# Substitutions in a nanobody against UPF0147 protein DRN87_00025

The target is UPF0147 protein DRN87_00025, from the TACK group.

Target sequence: MPRKISKEEIKQRIEEAVKILNTIANNRQIPRNIRRTAEETINLLHDESLTPATRAASAIQAIENMAYDPNMPLFARMWVWKAVALLEVIKD

Starting nanobody, numbered sequentially rather than by an antibody scheme: QLQLVESGGGLVQAGGSLRLSCTASGSTGVAGWFRQGPGKEREFVAVILWAGGRTYYVDSVKGRFTISRDNAKNTLYLQMNSLKSEDTAVYYCAAIGENDGENFYWGKGTRVTVSS

A model of the two together, with the target as the first chain:
Amino acid sequence: MPRKISKEEIKQRIEEAVKILNTIANNRQIPRNIRRTAEETINLLHDESLTPATRAASAIQAIENMAYDPNMPLFARMWVWKAVALLEVIKD
Amino acid sequence: QLQLVESGGGLVQAGGSLRLSCTASGSTGVAGWFRQGPGKEREFVAVILWAGGRTYYVDSVKGRFTISRDNAKNTLYLQMNSLKSEDTAVYYCAAIGENDGENFYWGKGTRVTVSS
């Protein structure tokens, strides 16, 4: 069982992931479908009707889909893996 | 500044194995391997996430390559088994520093040649 993280650390990790996703959503070198997925994932991460663990798990799935998109630029792939790394420790 | 040094490349016959190493000058949060074959663009091979230990692979290497790490040595490994001629490439280590989260670093690469 990973160590329990505080509500403050959860909030910080979500905001860092959102910053990465905003960088993707606003980068015109990244294809439109990927930028749209990043925007939707940001909205998901801000959806307070869901628990943080549910938000994180659903966001990771969307981010994995972006990371495996063959049109994802090489320079952006490590960014999306960083976003997964931030979120993967958020659990119930 | 994070520095990455690859080693372990060489000439190997098809069906053989090699283990690549990448030593980082500091802690990484995300690290992985990319490769560039002759006349091709650089492509993703494998990545490991430090915190949760998740790994991801390109489909063409699943079941044959294993990414791993040794945190005490700040070293990333790629165990490559059942090598095919299509795996011939320069292999690059890549990482994001643990405390330098927006900077993305590459090694200089190590050449792997798979002969038939």

Every structure here is computed, and every binding outcome is a prediction rather than a measurement.

## The third loop and the framework face

Binder Gly101, in the third binding loop (CDR3), only grazes target Lys82. Does changing glycine 101 to leucine gain or lose affinity?

It gains predicted affinity and becomes the parent, the best design so far, on which the next variants are built. Leu101 reaches target Glu16, and binder Glu98 gains a backbone hydrogen bond with target Lys82. Leucine probably adds contact surface while restraining a flexible loop.

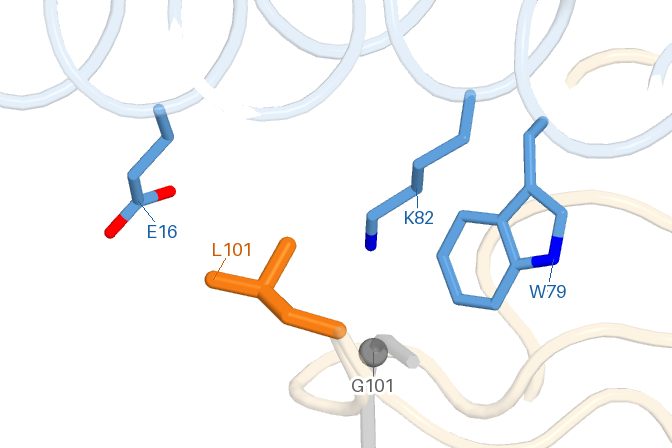
Glycine 101 to leucine, with the old residue in gray, the new one in orange, and target Glu16, Trp79 and Lys82 in blue. The close-ups each come from a single predicted structure, whose polar contacts are dashed; the description keeps to bonds found in a majority of the models.

Binder Ala31 brushes target Met78, while binder Tyr56 hydrogen bonds to target Glu64 and lies against Tyr68 and Trp81. With alanine 31 to valine and tyrosine 56 to leucine together, how would the binder fare?

Likely far worse than the parent, which stays. Val31 finds no stable partner, and Leu56 keeps only target Trp81. Binder Ile96 loses target Lys82, and binder Leu101 shifts there from Glu16. Losing the tyrosine's ring and hydroxyl is a plausible cause, but the substitutions are not tested separately.

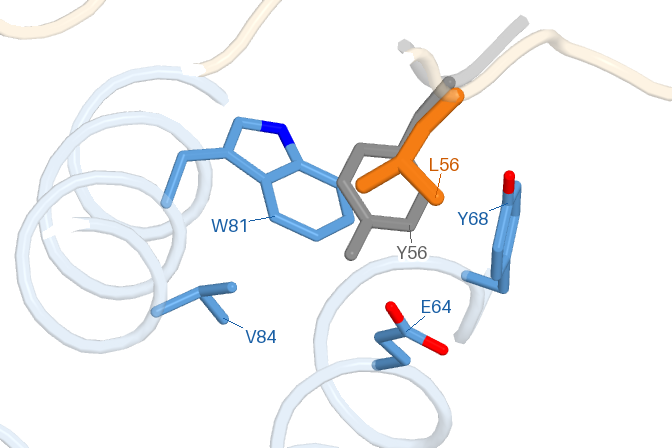
Tyrosine 56 to leucine, with target Glu64, Tyr68, Trp81 and Val84.

Val47, in the binder's framework, rests against target Trp81. Would changing valine 47 to phenylalanine make a poorer binder?

Yes, a far poorer one in the prediction, so valine stays. The phenylalanine cannot be placed reliably, leaving no contacts to interpret. Its ring may be too large for the space beside the tryptophan.

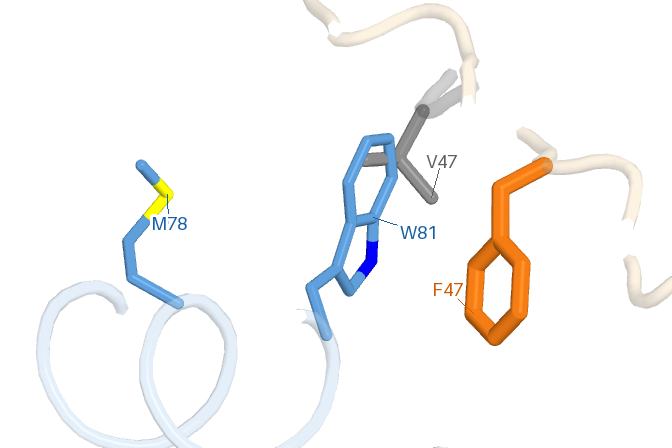
Valine 47 to phenylalanine, with target Met78 and Trp81.

Binder Glu102, in CDR3, makes only marginal contact with target Trp79. What does changing glutamate 102 to phenylalanine do to target engagement?

Predicted engagement strengthens, and this variant becomes the parent. Phe102 lies against target Ile20, Thr23 and Trp79, with a backbone hydrogen bond to Trp79. Binder Phe34 and Ala94 gain target Arg77 and Met78, respectively, and binder Asp100 gains a backbone hydrogen bond with target Lys82. This largely nonpolar patch probably suits an uncharged residue better than a carboxylate.

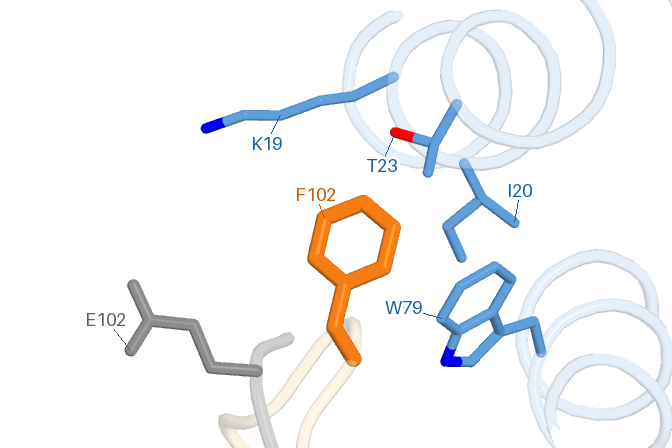
Glutamate 102 to phenylalanine, with target Lys19, Ile20, Thr23 and Trp79.

Binder Asp100 now has that backbone bond with target Lys82. Does changing aspartate 100 to glutamate raise or lower affinity?

Neither; predicted affinity is about the same, and the parent stays. The bond persists, as one might expect of a backbone interaction when the side chain lengthens but keeps its charge.

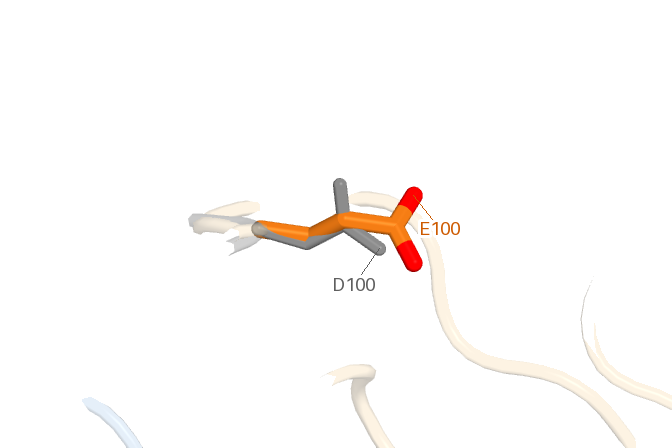
Aspartate 100 to glutamate, with no target residue near enough to be drawn.

Binder Tyr56, just past the second loop (CDR2), hydrogen bonds to target Glu64 and touches Tyr68, Trp81 and Val84. How would a variant with tyrosine 56 to isoleucine compare with the parent?

It likely fares worse and is dropped. Ile56 retains only target Trp81. Binder Tyr57 loses its backbone bond with target Tyr68, and binder Leu49 loses target Val84 and Glu88, although binder Trp50 gains target Ala85, Glu88 and Val89. A short, branched side chain apparently cannot replace tyrosine's reach and polar tip.

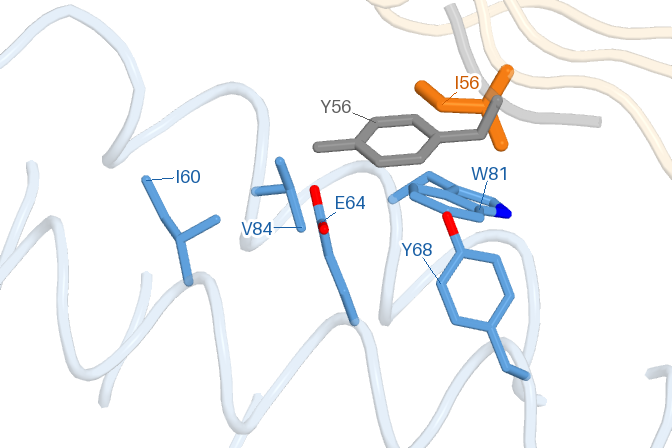
Tyrosine 56 to isoleucine, with target Ile60, Glu64, Tyr68, Trp81 and Val84.

Binder Ala94, at the base of CDR3, touches target Met78. Suppose the substitution is alanine 94 to valine: is the binder poorer?

No, it is predicted to be about as good as before, and alanine stays. Val94 still touches the methionine, and binder Arg54 gains contact with target Glu88. The site seems to accept a little more bulk without rewarding it.

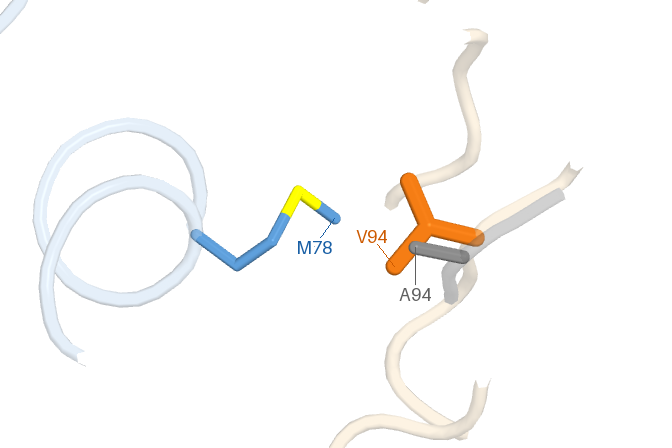
Alanine 94 to valine, with target Met78.

Binder Phe102 covers target Ile20, Thr23 and Trp79. What follows for engagement from changing phenylalanine 102 to arginine?

Predicted engagement is far weaker, so the parent stays. Arg102 keeps the contact and backbone bond with target Trp79 but loses Ile20 and Thr23. Binder Phe34, Phe44 and Ala94 also lose target Arg77, Trp81 and Met78, respectively. A positive charge is probably unwelcome on this nonpolar patch near target Lys19.

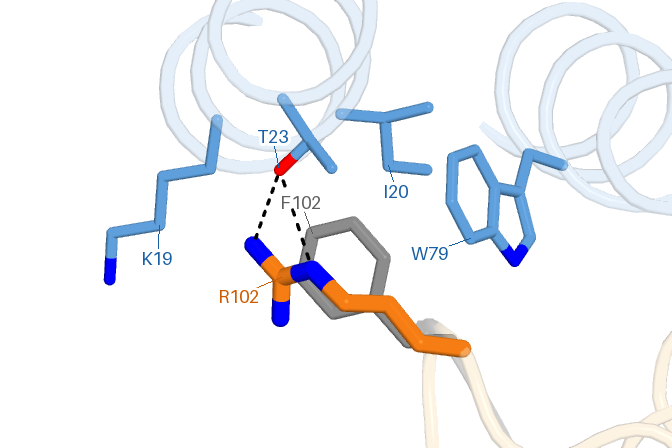
Phenylalanine 102 to arginine, with target Lys19, Ile20, Thr23 and Trp79.

## The second and third loops along the target's helices

Binder Gly52, in CDR2, scarcely reaches target Glu88, and binder Asp100 has its backbone bond with target Lys82. Does combining glycine 52 to serine with aspartate 100 to glutamate gain or lose affinity?

It gains predicted affinity, and both substitutions enter the parent. Ser52 hydrogen bonds to target Glu88, while Glu100 keeps the backbone bond. Because the glutamate alone makes little difference on the same parent, the serine's new bond is the likelier source of the gain.

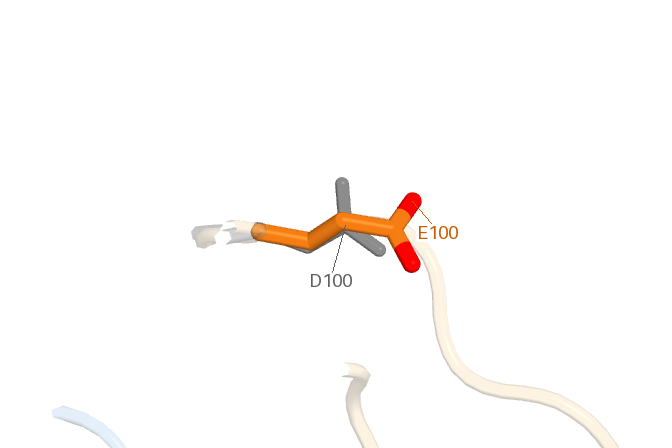
Aspartate 100 to glutamate in the paired variant, with no target residue close enough to show.

Binder Leu49 sits against target Val84, Ala85 and Glu88, and binder Leu101 against target Glu16, Lys19 and Ile20. Were the binder to carry leucine 49 to arginine and leucine 101 to serine, how would it fare?

Likely far worse, and neither is kept. Arg49 holds the same neighbors and adds a salt bridge to target Glu88, but Ser101 touches only target Ile20. Binder Val30, Phe34 and Tyr57 lose their links to target Trp81, Arg77 and Tyr68, respectively. Giving up nonpolar surface at either position could be responsible.

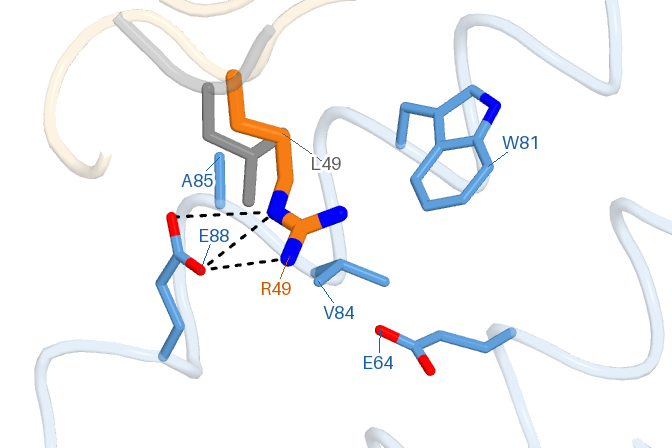
Leucine 49 to arginine, with target Glu64, Trp81, Val84, Ala85 and Glu88.

Binder Phe102 now contacts target Lys19 as well as Ile20, Thr23 and Trp79. Would changing phenylalanine 102 to glutamine give a poorer binder?

No, it is predicted to be about as good, and phenylalanine stays. Gln102 keeps target Ile20 and Trp79, including the backbone bond, and hydrogen bonds to Thr23. Binder Glu98 loses its backbone bond with target Lys82. Since glutamine is tolerated and arginine is not, neutrality may matter more here than an aromatic ring.

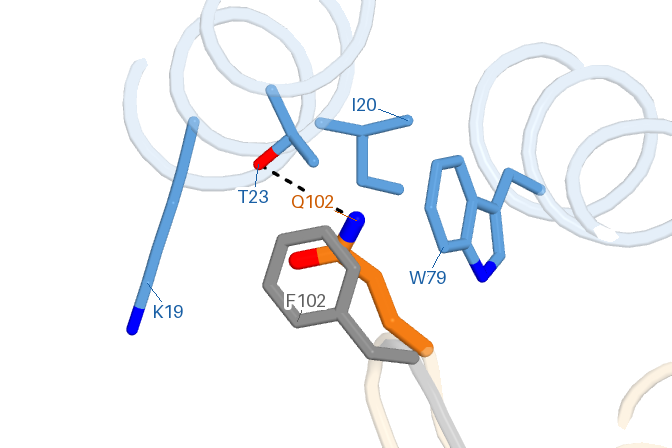
Phenylalanine 102 to glutamine, with target Lys19, Ile20, Thr23 and Trp79.

Binder Phe104, late in CDR3, touches target Phe75, Met78 and Trp79. How does changing phenylalanine 104 to threonine affect engagement?

Predicted engagement is stronger, and this variant becomes the parent. Thr104 touches only target Met78, while binder Ile96 gains target Trp79 and binder Tyr56 loses target Tyr68. These contacts do not readily explain the gain, though a smaller residue may let the loop settle more comfortably.

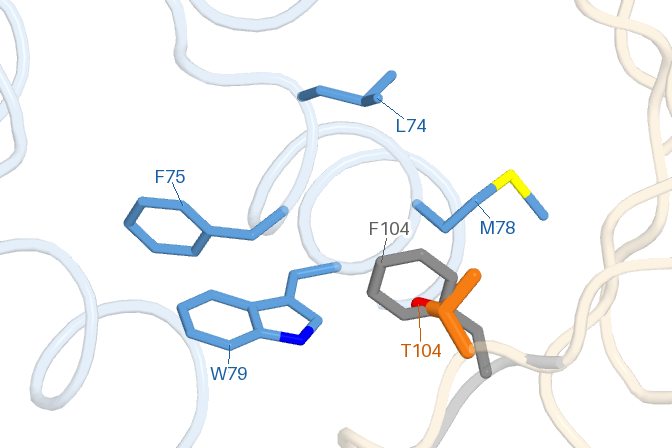
Phenylalanine 104 to threonine, with target Leu74, Phe75, Met78 and Trp79.

Binder Arg54 forms salt bridges with target Glu64 and Glu88 in the starting design but only skims them in this parent. Is affinity gained or lost by changing arginine 54 to glycine?

Neither; computed affinity is about unchanged, and arginine stays. Gly54 makes no lasting contact with the target, which suggests that the arginine contributes little in this parent.

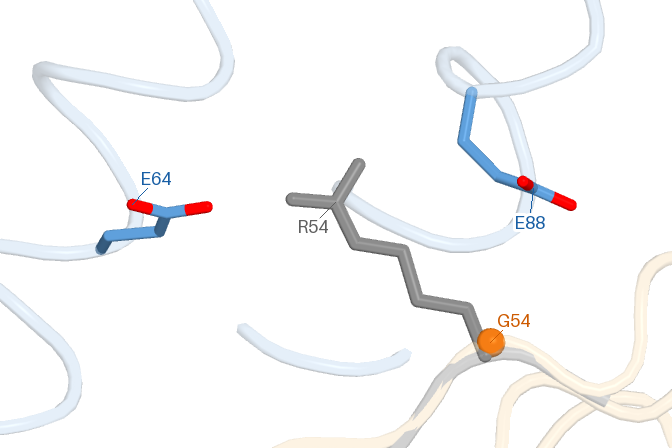
Arginine 54 to glycine, with target Glu64 and Glu88.

Binder Phe102 still spans target Lys19, Ile20, Thr23 and Trp79. How would the binder fare with phenylalanine 102 to serine?

Likely on par with the parent, which is retained. Ser102 keeps only the contact and backbone bond with target Trp79, and binder Tyr56 loses target Val84. The ring again looks dispensable, provided its replacement is uncharged.

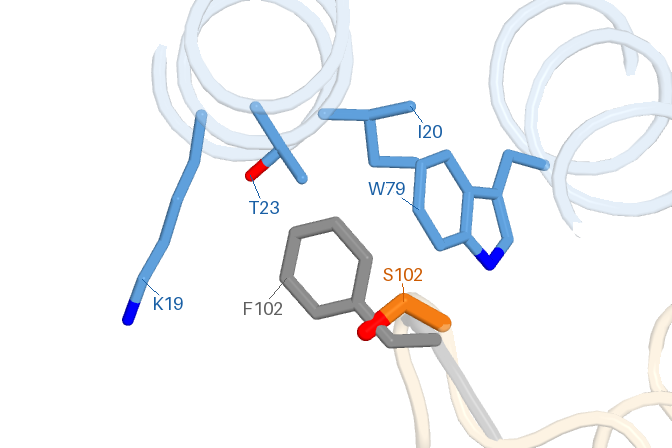
Phenylalanine 102 to serine, with target Lys19, Ile20, Thr23 and Trp79.

## Around target Met78 and Trp81

Binder Tyr56 hydrogen bonds to target Glu64 and touches Trp81 and Val84, while binder Ala94 meets target Met78. Would tyrosine 56 to leucine together with alanine 94 to leucine make a poorer binder?

Yes, a far poorer one by prediction, and both are discarded. Leu56 touches target Tyr68 and Trp81 but loses Glu64 and Val84, while Leu94 stays on target Met78. Binder Phe34 loses that methionine, and binder Phe44 loses target Tyr68 and Trp81. Every variant lacking Tyr56 fares worse, which points toward the tyrosine, but crowding by Leu94 may contribute.

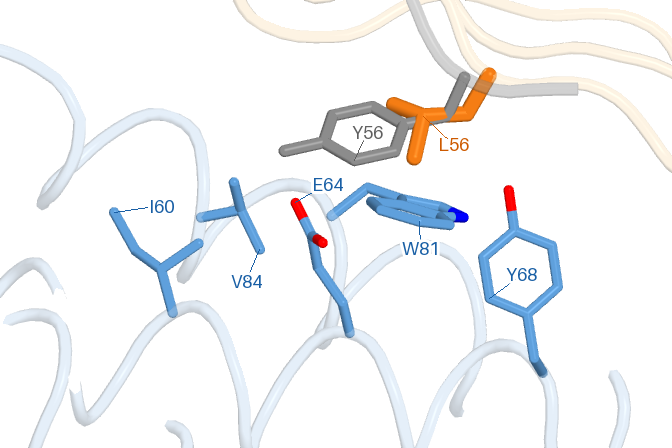
Tyrosine 56 to leucine, with target Ile60, Glu64, Tyr68, Trp81 and Val84.

Binder Ile96, in CDR3, nestles among target Met78, Trp79 and Lys82. What is the consequence of changing isoleucine 96 to tyrosine?

Predicted engagement weakens, so isoleucine stays. Tyr96 keeps those neighbors and adds a hydrogen bond to the backbone of target Trp79. However, binder Gly97 loses its backbone bond with target Lys82, binder Phe44 loses target Tyr68, and binder Tyr56 trades target Val84 for Tyr68. The larger ring may nudge the interface out of its preferred fit.

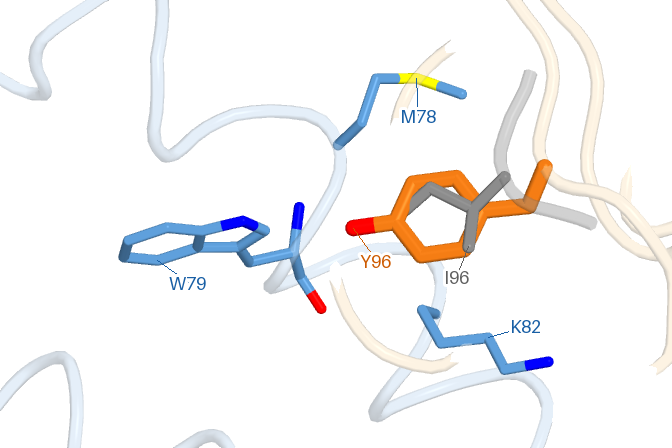
Isoleucine 96 to tyrosine, with target Met78, Trp79 and Lys82.

From the same position against target Met78, Trp79 and Lys82, does changing the binder's isoleucine 96 to leucine gain or lose affinity?

Neither; predicted affinity holds about level, and the parent stays. Leu96 keeps target Met78 and Lys82 but not Trp79, while binder Tyr56 and Leu101 gain target Tyr68 and Lys82, respectively. The backbone bond of binder Gly97 is lost here too, so bulk seems a better explanation than that bond for the cost of tyrosine.

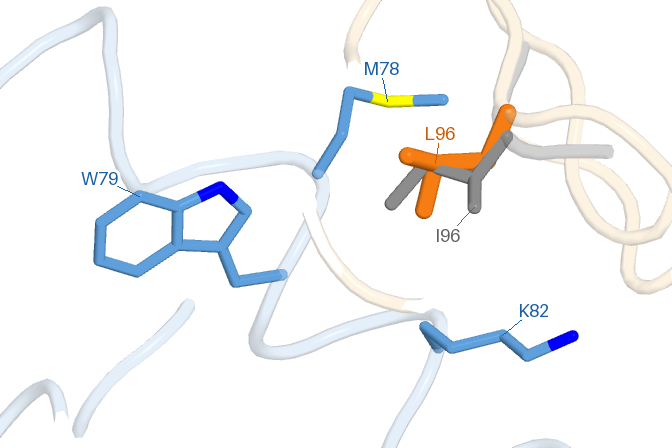
Isoleucine 96 to leucine, with target Met78, Trp79 and Lys82.

## The whole interface

The best design overall carries glycine 52 to serine, aspartate 100 to glutamate, glycine 101 to leucine, glutamate 102 to phenylalanine and phenylalanine 104 to threonine. It ranks far above the start in the predictions, and its interface is modelled with confidence.

Final sequence: QLQLVESGGGLVQAGGSLRLSCTASGSTGVAGWFRQGPGKEREFVAVILWASGRTYYVDSVKGRFTISRDNAKNTLYLQMNSLKSEDTAVYYCAAIGENELFNTYWGKGTRVTVSS

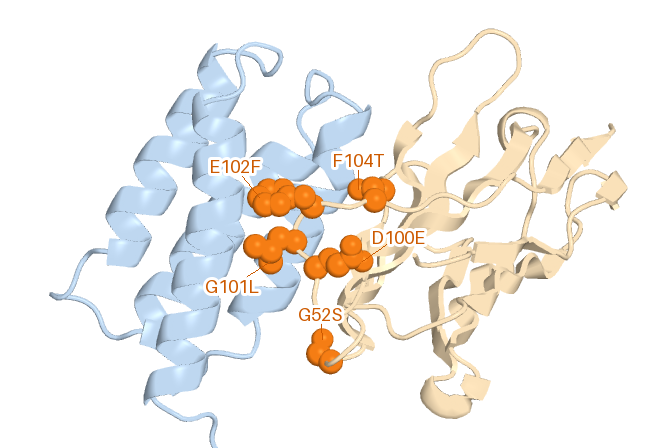
The final complex, with the target in pale blue, the binder in pale orange, and side chains that differ from the start as orange spheres.

The predictions favor a largely nonpolar binder surface over target Leu74, Met78 and Trp81, supplied by binder Val30, Phe34, Phe44, Val47, Ala94, Ile96 and Trp106. Size appears to matter here: valine suits position 47, alanine or valine suits 94, and isoleucine or leucine suits 96. Nearby, threonine is preferred to phenylalanine at 104.

Around this core, they favor binder Tyr56 bonding to target Glu64, binder Ser52 bonding to target Glu88, and a CDR3 that makes backbone hydrogen bonds with target Trp79 and Lys82. Binder Leu49 and Leu101 extend the contact along the target's helices. Binder position 102 accepts uncharged residues of quite different sizes, while 54 tolerates glycine and 100 takes either acidic residue.

The predictions argue against aromatic bulk at binder positions 47 and 96, aliphatic replacements for Tyr56, a charged residue at 102, and exchanging Leu49 and Leu101 together for polar residues.